Mutating a nanobody against a CdiI immunity protein from Mixta

The target is a CdiI immunity protein domain-containing protein from the bacterium Mixta, and the binder is a nanobody.

Target sequence: MSNENYPSMREFFDIIWGPTSSDSFGFSYPEMVSTYINSVGRDEYLDYIIADIDKFLKEHPENASASVAFDALFSLPGFSLRFPPTLTVFLTWLSSYLKELAQQ

Starting nanobody sequence: QVQLQESGGGLVQPGGSLRLSCAASGSTSNIFAMGWYRQAPGKQREQVATIVTETITDYADSVKGRFTISRDNAKNTVYLQMNSLKPEDTAVYYCNAIKLLGGPDYEESWGQGTQVTVSS

This is the structural model for those sequences.
């Protein structure tokens, strides 16, 4: 049995922004996120995504090491560069935004 | 297509304060993040502070506790309050904006810069 880190975060990013993903989720990062979350529901899966992002940020507080770990998680060199202004700032925003969506 | 105009730079003594402003105009819808970068003579441009939306902030270690970034989305303006200024803060300060273009795409825009000089 493989030991996977951040499985809910990995699935979330693969679906919305992965290499086989469509741009049909929306125009902006908030729209893409809310469109997906509305399609799958605001149940405990949202809590698992938030928990994985927060865990990732806690374990990788510096953007350089976080970017290396993130790209390795997806086996996609440079994937972290798609999330401005830096990966760690983007993930901090994303966690905060998902928490807002969970309260609706 | 986002135009950025910095202001508030100048000459100040060590220990002094300055407040930089950067107003965005043009196609300003969907500005996701704004920030401040600086470049001293002979050095590479470095991040100083970044703000996403109005609350998520990030700072270079060299300015933490001394500089504060804030944003007024209604005015499409970002501010940098610089306290306890040191000679090593001397640089041209550039405003930056990240505008979302749809999908995962974004556009970076830069101002022309404002000079900050910290000297006795």

The structures and outcomes described here all come from computation, and none has been checked by experiment.

Round 1 took the starting design as the reference and tried L101M in CDR3, the third of the nanobody's three binding loops. Predicted effect on affinity, L101M: none expected. In the reference, L101 only grazed the target's F27, and M101 had no lasting contact with the target at all. The binder's G102 also lost a backbone-to-backbone hydrogen bond with F27. Leucine and methionine are both uncharged and greasy, which may be why so little changed at a position that was hardly in use. The reference stayed as it was.

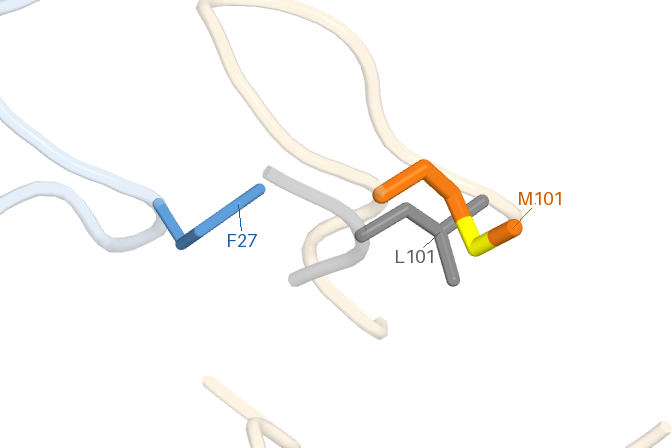
Close-up of L101M, with the old side chain in gray, the new one in orange and the target's F27 in blue. Only one of the repeated predictions is pictured each time, with dashes for its possible hydrogen bonds; a bond that most other predictions lack is treated as absent in the text.

Round 2 tried Y106K, near the end of CDR3. Once this mutation is considered, binding to the target is expected to decrease relative to the reference. Y106 had hydrogen-bonded through its side chain to the backbone of the target's L81 and packed against P84, and K106 was modelled doing both. The G102 hydrogen bond with F27 disappeared, but it had also disappeared with L101M at no predicted cost, so it is a weak explanation. A likelier one is that lysine brings a positive charge that finds no opposite charge among its contacts. Y106 was kept.

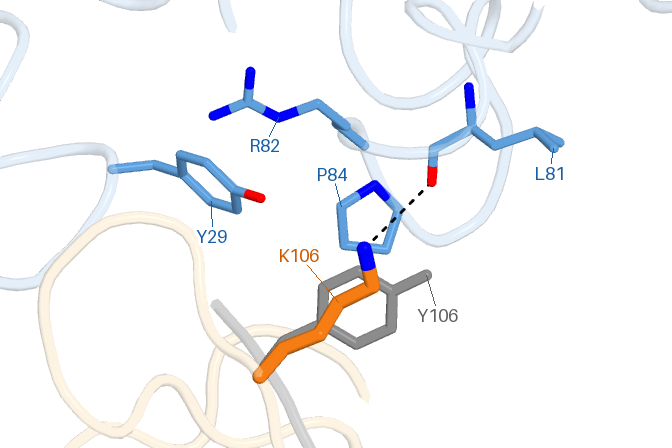
Close-up of Y106K, with the target's Y29, L81, R82 and P84.

Round 3 turned to CDR1 and tried F32M. The variant's predicted grip on the target was far looser than before. In the reference, the ring of F32 lay against three aromatic residues of the target: Y29, F90 and W93. With M32 the model gave no pose reliable enough to read contacts from. Methionine is greasy and fairly large, but it has no ring, and the loss of aromatic character is a reasonable inference for the drop. F32 stayed.

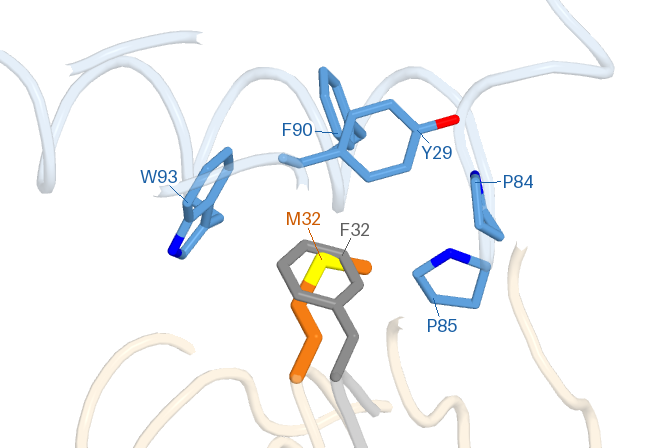
Close-up of F32M, with the target's Y29, P84, P85, F90 and W93.

Round 4 tried P104R in CDR3. P104R likely favors complex formation, according to the prediction. P104 had only packed against the target's R82. R104 still did so, and it also packed against W17 and formed side-chain hydrogen bonds to the backbone of W17 and G18. Two contacts were lost elsewhere: I98 with P85, and G102's hydrogen bond with F27. The gain probably reflects arginine's long, polar side chain, which can hydrogen-bond where proline's cannot. P104R was carried forward, so the reference now had R104.

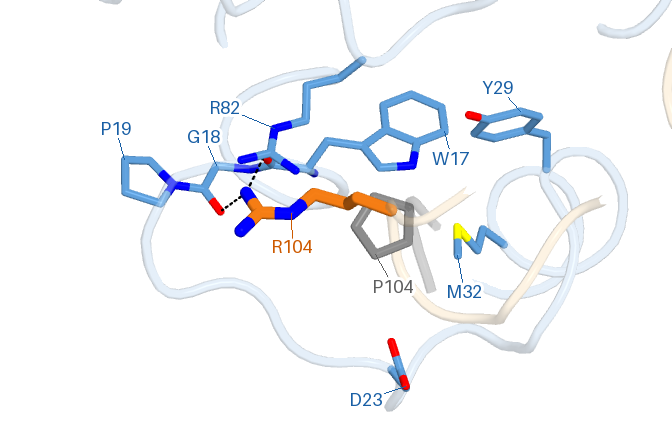
Close-up of P104R, with the target's W17, G18, P19, D23, Y29, M32 and R82.

Round 5 tried D105G, right beside the new arginine. Against the reference, the variant lost on predicted affinity. Neither D105 nor G105 had a steady contact with the target, so any effect had to be indirect. Around it, F32 gained packing on P30 and I56 gained packing on S96, while R104 no longer packed on W17. That mixed list does not explain the result. One possibility is that glycine, the most flexible residue, left the loop less well ordered. D105 was retained.

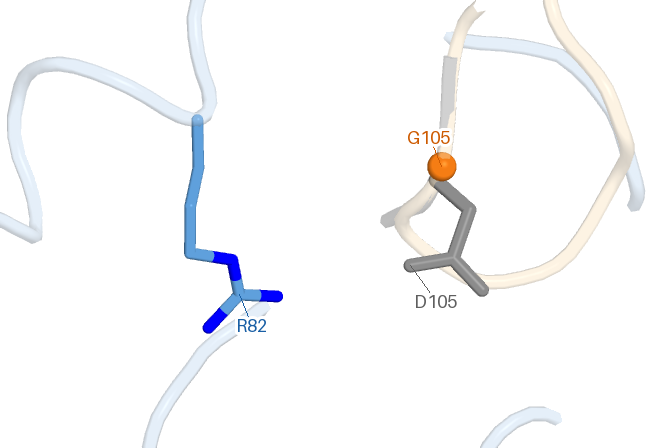
Close-up of D105G, with the target's R82.

Round 6 returned to CDR1 with F32D. For this variant, the predicted strength of binding shrank by a large amount. The aromatic packing of F32 on Y29, F90 and W93 was replaced by a short, negatively charged side chain, and no trustworthy pose came out of the model. Aspartate is small and carries a charge that would be costly to bury against greasy rings, which probably accounts for much of the loss. The reference did not change.

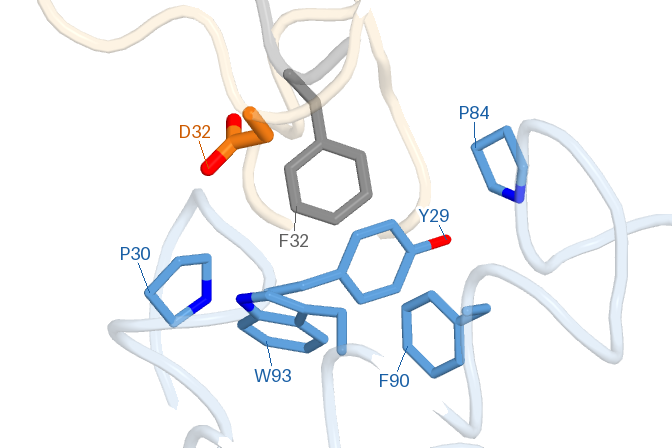
Close-up of F32D, with the target's Y29, P30, P84, F90 and W93.

Round 7 tried F32L at the same position. Predicted effect on affinity, F32L: strongly detrimental. Leucine tests a different question from aspartate, because it keeps the greasy character and gives up only the ring and some size. Even so, the model could not place the variant dependably, and the contacts of F32 with Y29, F90 and W93 could not be shown to survive. Greasiness alone therefore seems not to be enough here. F32 was kept.

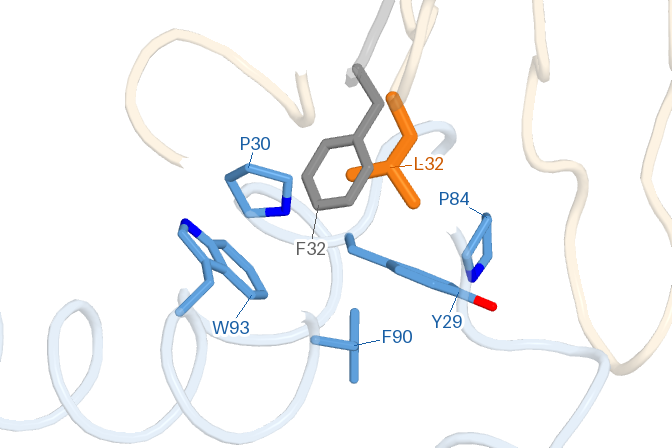
Close-up of F32L, with the target's Y29, P30, P84, F90 and W93.

Round 8 tried F32I. Once this mutation is considered, binding is expected to decrease sharply relative to the reference. Isoleucine has the same atoms as leucine but branches closer to the backbone, so this round asked whether a different greasy shape could stand in for phenylalanine. Again there was no dependable pose to inspect. The inference is the same as for leucine: an aliphatic side chain cannot supply the flat aromatic face that F32 offers to Y29, F90 and W93. The reference stood.

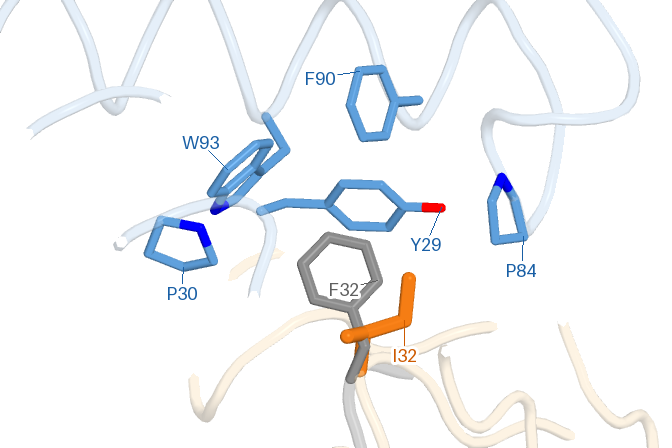
Close-up of F32I, with the variant laid onto the earlier design's pose beside the target's Y29, P30, P84, F90 and W93.

Round 9 tried L100Y in CDR3. The variant's predicted grip was no tighter or looser than before. L100 had packed on the target's S28 and Y29, and Y100 kept both while adding F27 and M32. Nearby, N30 exchanged its packing on F27 for a side-chain hydrogen bond to that residue's backbone, F32 reached P30, and I98 reached P85, while A33 let go of P85. On paper this is a richer interface, yet the prediction did not reward it, and the contacts do not say why. L100 stayed in the reference.

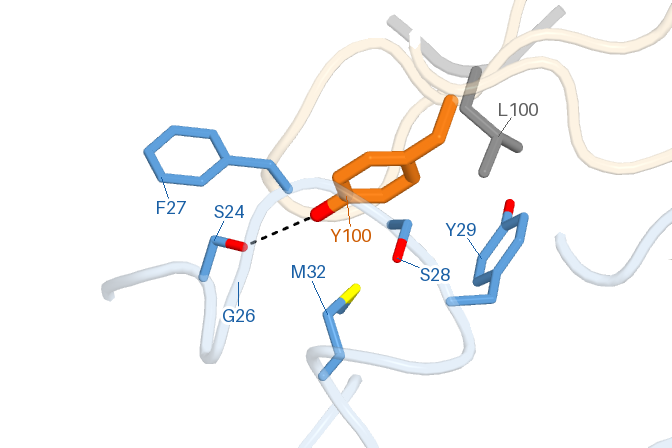
Close-up of L100Y, with the target's S24, G26, F27, S28, Y29 and M32.

Round 10 tried G103L, also in CDR3. G103L likely disfavors complex formation, by the model's estimate. G103 had brushed lightly against D23, G26, F27 and M32, and L103 packed properly on M32. F32 gained P30 and I98 gained P85, but A33 lost P85 and R104 lost its packing on W17. A local gain thus came with a worse overall prediction. Perhaps the loop needs glycine's small size and freedom at this point, and a bulky side chain strains it. G103 was kept.

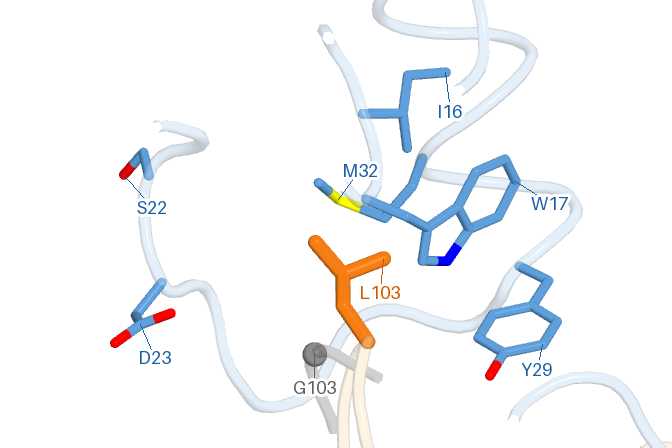
Close-up of G103L, with the target's I16, W17, S22, D23, Y29 and M32.

Round 11 moved to CDR2 and tried T50G. Against the reference, the variant lost on predicted affinity by a wide margin. T50 had packed on the target's P85, and G50 made no steady contact with the target. Glycine removes the side chain entirely and also frees the backbone to flex, so this part of the binder may have been less firmly held in place. T50 remained.

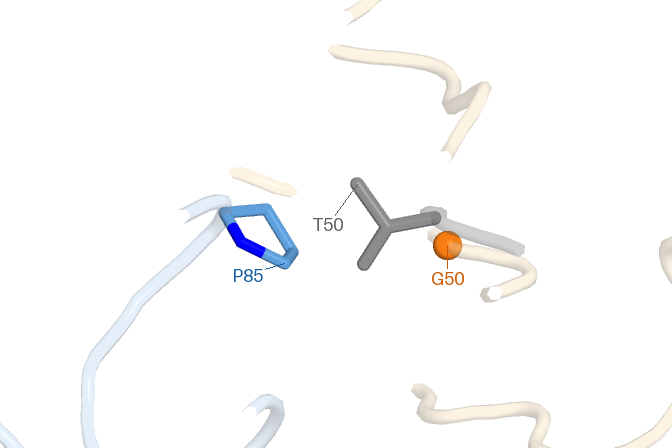
Close-up of T50G, with the target's P85.

Round 12 tried F32T in CDR1. For this variant, the predicted strength of binding shrank greatly. Threonine is small, uncharged and partly polar, so it differs from phenylalanine in size as well as in lacking a ring. The model offered no firm pose, and the packing of F32 on Y29, F90 and W93 had no visible replacement. A side chain this short probably cannot fill the space the phenylalanine ring occupied. The reference was unchanged.

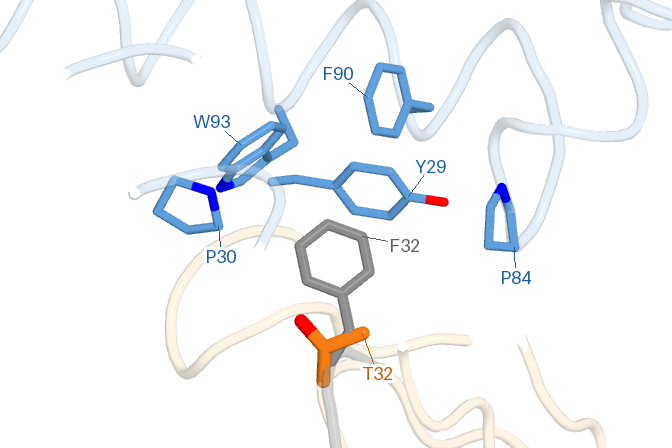
Close-up of F32T, with the variant laid onto the earlier design's pose beside the target's Y29, P30, P84, F90 and W93.

Round 13 tried V52G in CDR2. Predicted effect on affinity, V52G: strongly detrimental. V52 had packed on the target's P85 and W93, a proline and a tryptophan that suit a compact greasy partner. G52 has no side chain to offer them, and the complex could no longer be modelled with confidence. Losing that greasy contact is the simplest inference for the result. V52 stayed.

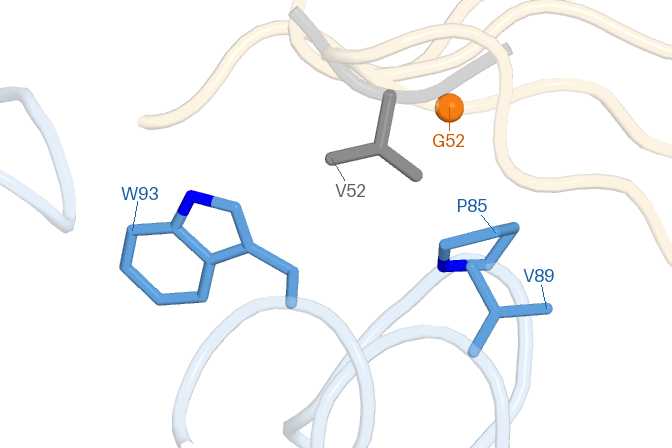
Close-up of V52G, with the target's P85, V89 and W93.

Round 14 tried I98N in CDR3. Once this mutation is considered, binding is expected to decrease sharply relative to the reference. I98 packed on the target's P84, and N98 was modelled still touching that proline. The only other listed change was that N30 lost its packing on F27. The contact survived in name, but its character changed: asparagine's polar amide is probably a poorer match than isoleucine for the greasy surface of a proline. I98 was retained.

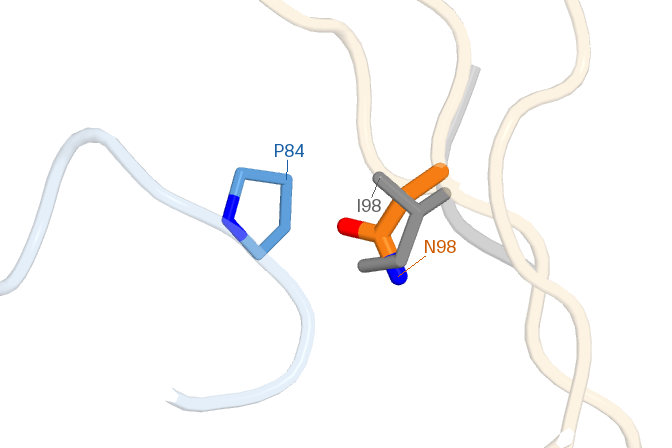
Close-up of I98N, with the target's P84.

Round 15 went back to CDR2 with T50S. The variant's predicted grip was no tighter or looser than before. Serine keeps threonine's hydroxyl group and drops one methyl. T50 had packed on P85, whereas S50 only skimmed it. Since this weaker contact carried no predicted penalty, the large drop with T50G is unlikely to come from the P85 contact alone. A small side chain of some kind seems to be what matters. The reference kept T50.

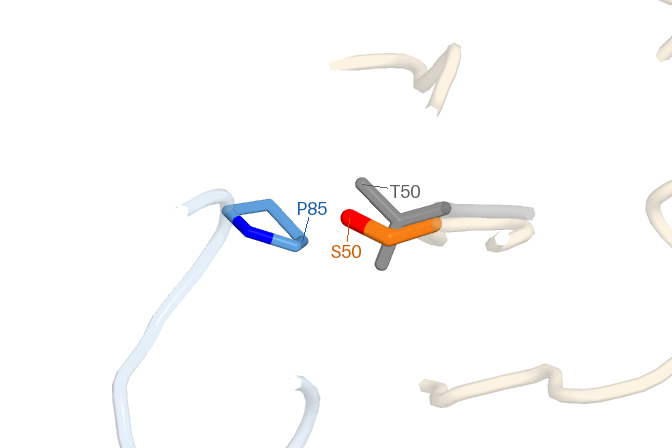
Close-up of T50S, with the target's P85.

Round 16 tried A33H in CDR1, next to F32. A33H likely disfavors complex formation, and strongly so in the prediction. A33 is a tiny side chain that packed on the target's P85. Histidine is much larger and more polar, and with H33 the model reached no settled pose. The likeliest reason is size, with too little room here for a ring. A33 stayed.

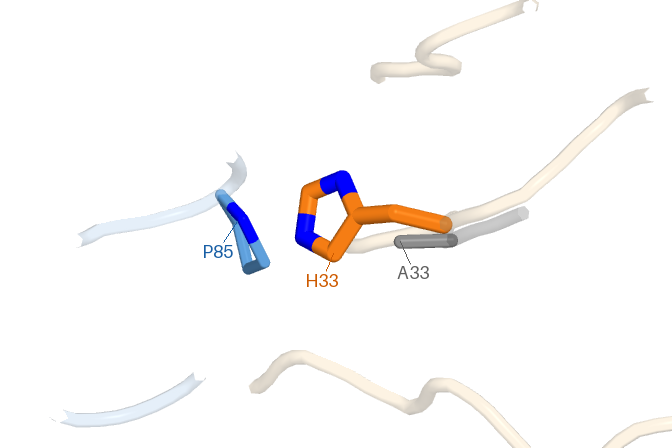
Close-up of A33H, with the variant laid onto the earlier design's pose beside the target's P85.

Round 17 tried F32E. Against the reference, the variant lost heavily on predicted affinity. This time there was a pose to read, and the binder had shifted in it. E32 packed on S28 and Y29 and hydrogen-bonded through its side chain to the backbone of Y29, but F90 and W93 were no longer its partners. V52 moved from W93 to P84, D58 picked up P85, and R104 gained P19 while losing its hydrogen bond to the backbone of G18. A33 also lost P85. Glutamate's charge suits a greasy, aromatic site poorly, and the new hydrogen bond apparently did not make up for that. F32 was kept.

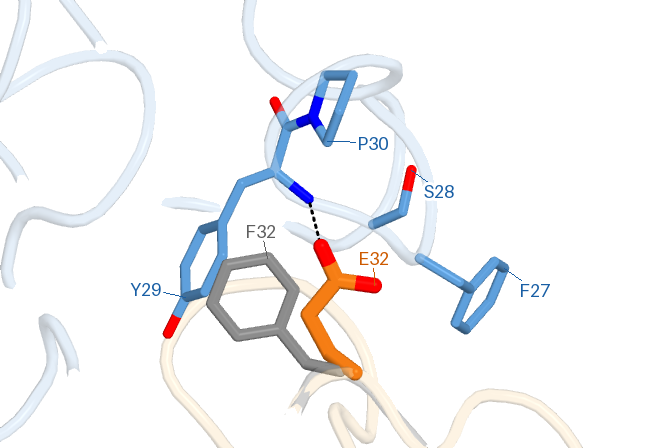
Close-up of F32E, with the old binder laid onto the new pose beside the target's F27, S28, Y29 and P30.

Round 18 tried Y106N, at the position where lysine had been tested. For this variant, the predicted strength of binding grew. In the reference, Y106 hydrogen-bonded to the backbone of L81 and packed on R82 and P84. N106 kept P84 and made different hydrogen bonds, one to Y29 and one to the backbone of R82. F32 gained packing on P30 and P84, and N30 moved from F27 to S28, while A33 lost P85. Asparagine is compact and polar but uncharged, so it may gain hydrogen bonds without lysine's unpaired charge. Y106N was carried forward and joined P104R in the reference.

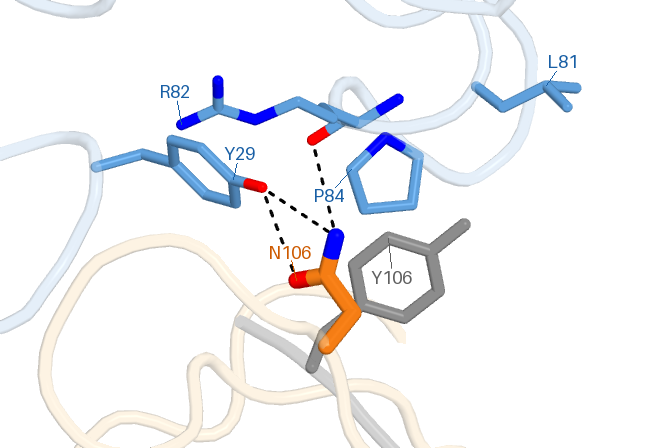
Close-up of Y106N, with the target's Y29, L81, R82 and P84.

That was the end of the run, and the best design overall is the starting nanobody with P104R + Y106N. It is predicted to bind far better than the start, though the modelled interface is only moderately confident.

Final nanobody sequence: QVQLQESGGGLVQPGGSLRLSCAASGSTSNIFAMGWYRQAPGKQREQVATIVTETITDYADSVKGRFTISRDNAKNTVYLQMNSLKPEDTAVYYCNAIKLLGGRDNEESWGQGTQVTVSS

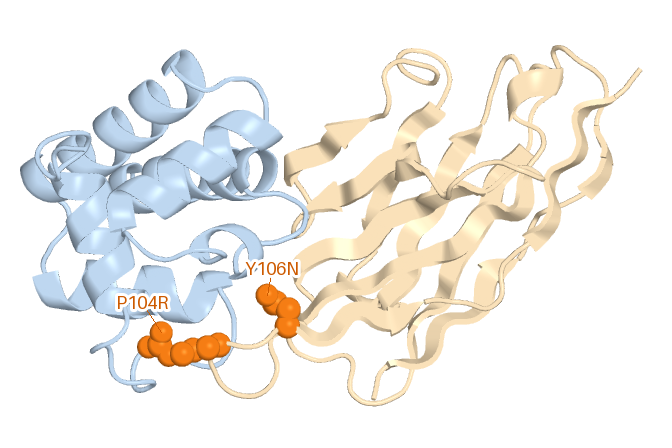
The whole final complex, with the target in pale blue, the binder in pale orange and the side chains that differ from the start as orange spheres.

What the predictions favor for this target begins with an aromatic side chain at binder position 32. In the final model F32 sits among the target's Y29, P30, P84, F90 and W93, and all six replacements, whether greasy, small or charged, were predicted to be far worse. Next to it, position 33 favors something as small as alanine; histidine was the only alternative tried.

In CDR2, V52 supplies a greasy contact to P85 and W93 that glycine could not replace. Position 50 accepts threonine or serine but not glycine. T53, I56 and D58 also touch the target's helix around V89, T92 and W93, but they were never mutated, so their importance is untested.

In CDR3, position 98 favors greasy isoleucine over polar asparagine beside P84 and P85. Positions 100 and 101 are more forgiving, since tyrosine and methionine there changed little. G103 and D105 are best left alone, even though D105 has no steady contact of its own. Position 104 favors a long side chain that can hydrogen-bond, as arginine does to the backbone of W17, G18 and S21, although it also lies close to the like-charged R82. Position 106 favors a compact, neutral, polar residue such as asparagine over tyrosine, and either of them over lysine.

The things to avoid are charge or lost aromaticity at position 32, glycine at positions 50 and 52, and bulk at positions 33 and 103. Extra contacts are also no guarantee: L100Y and G103L both gained some, and neither was predicted to bind better.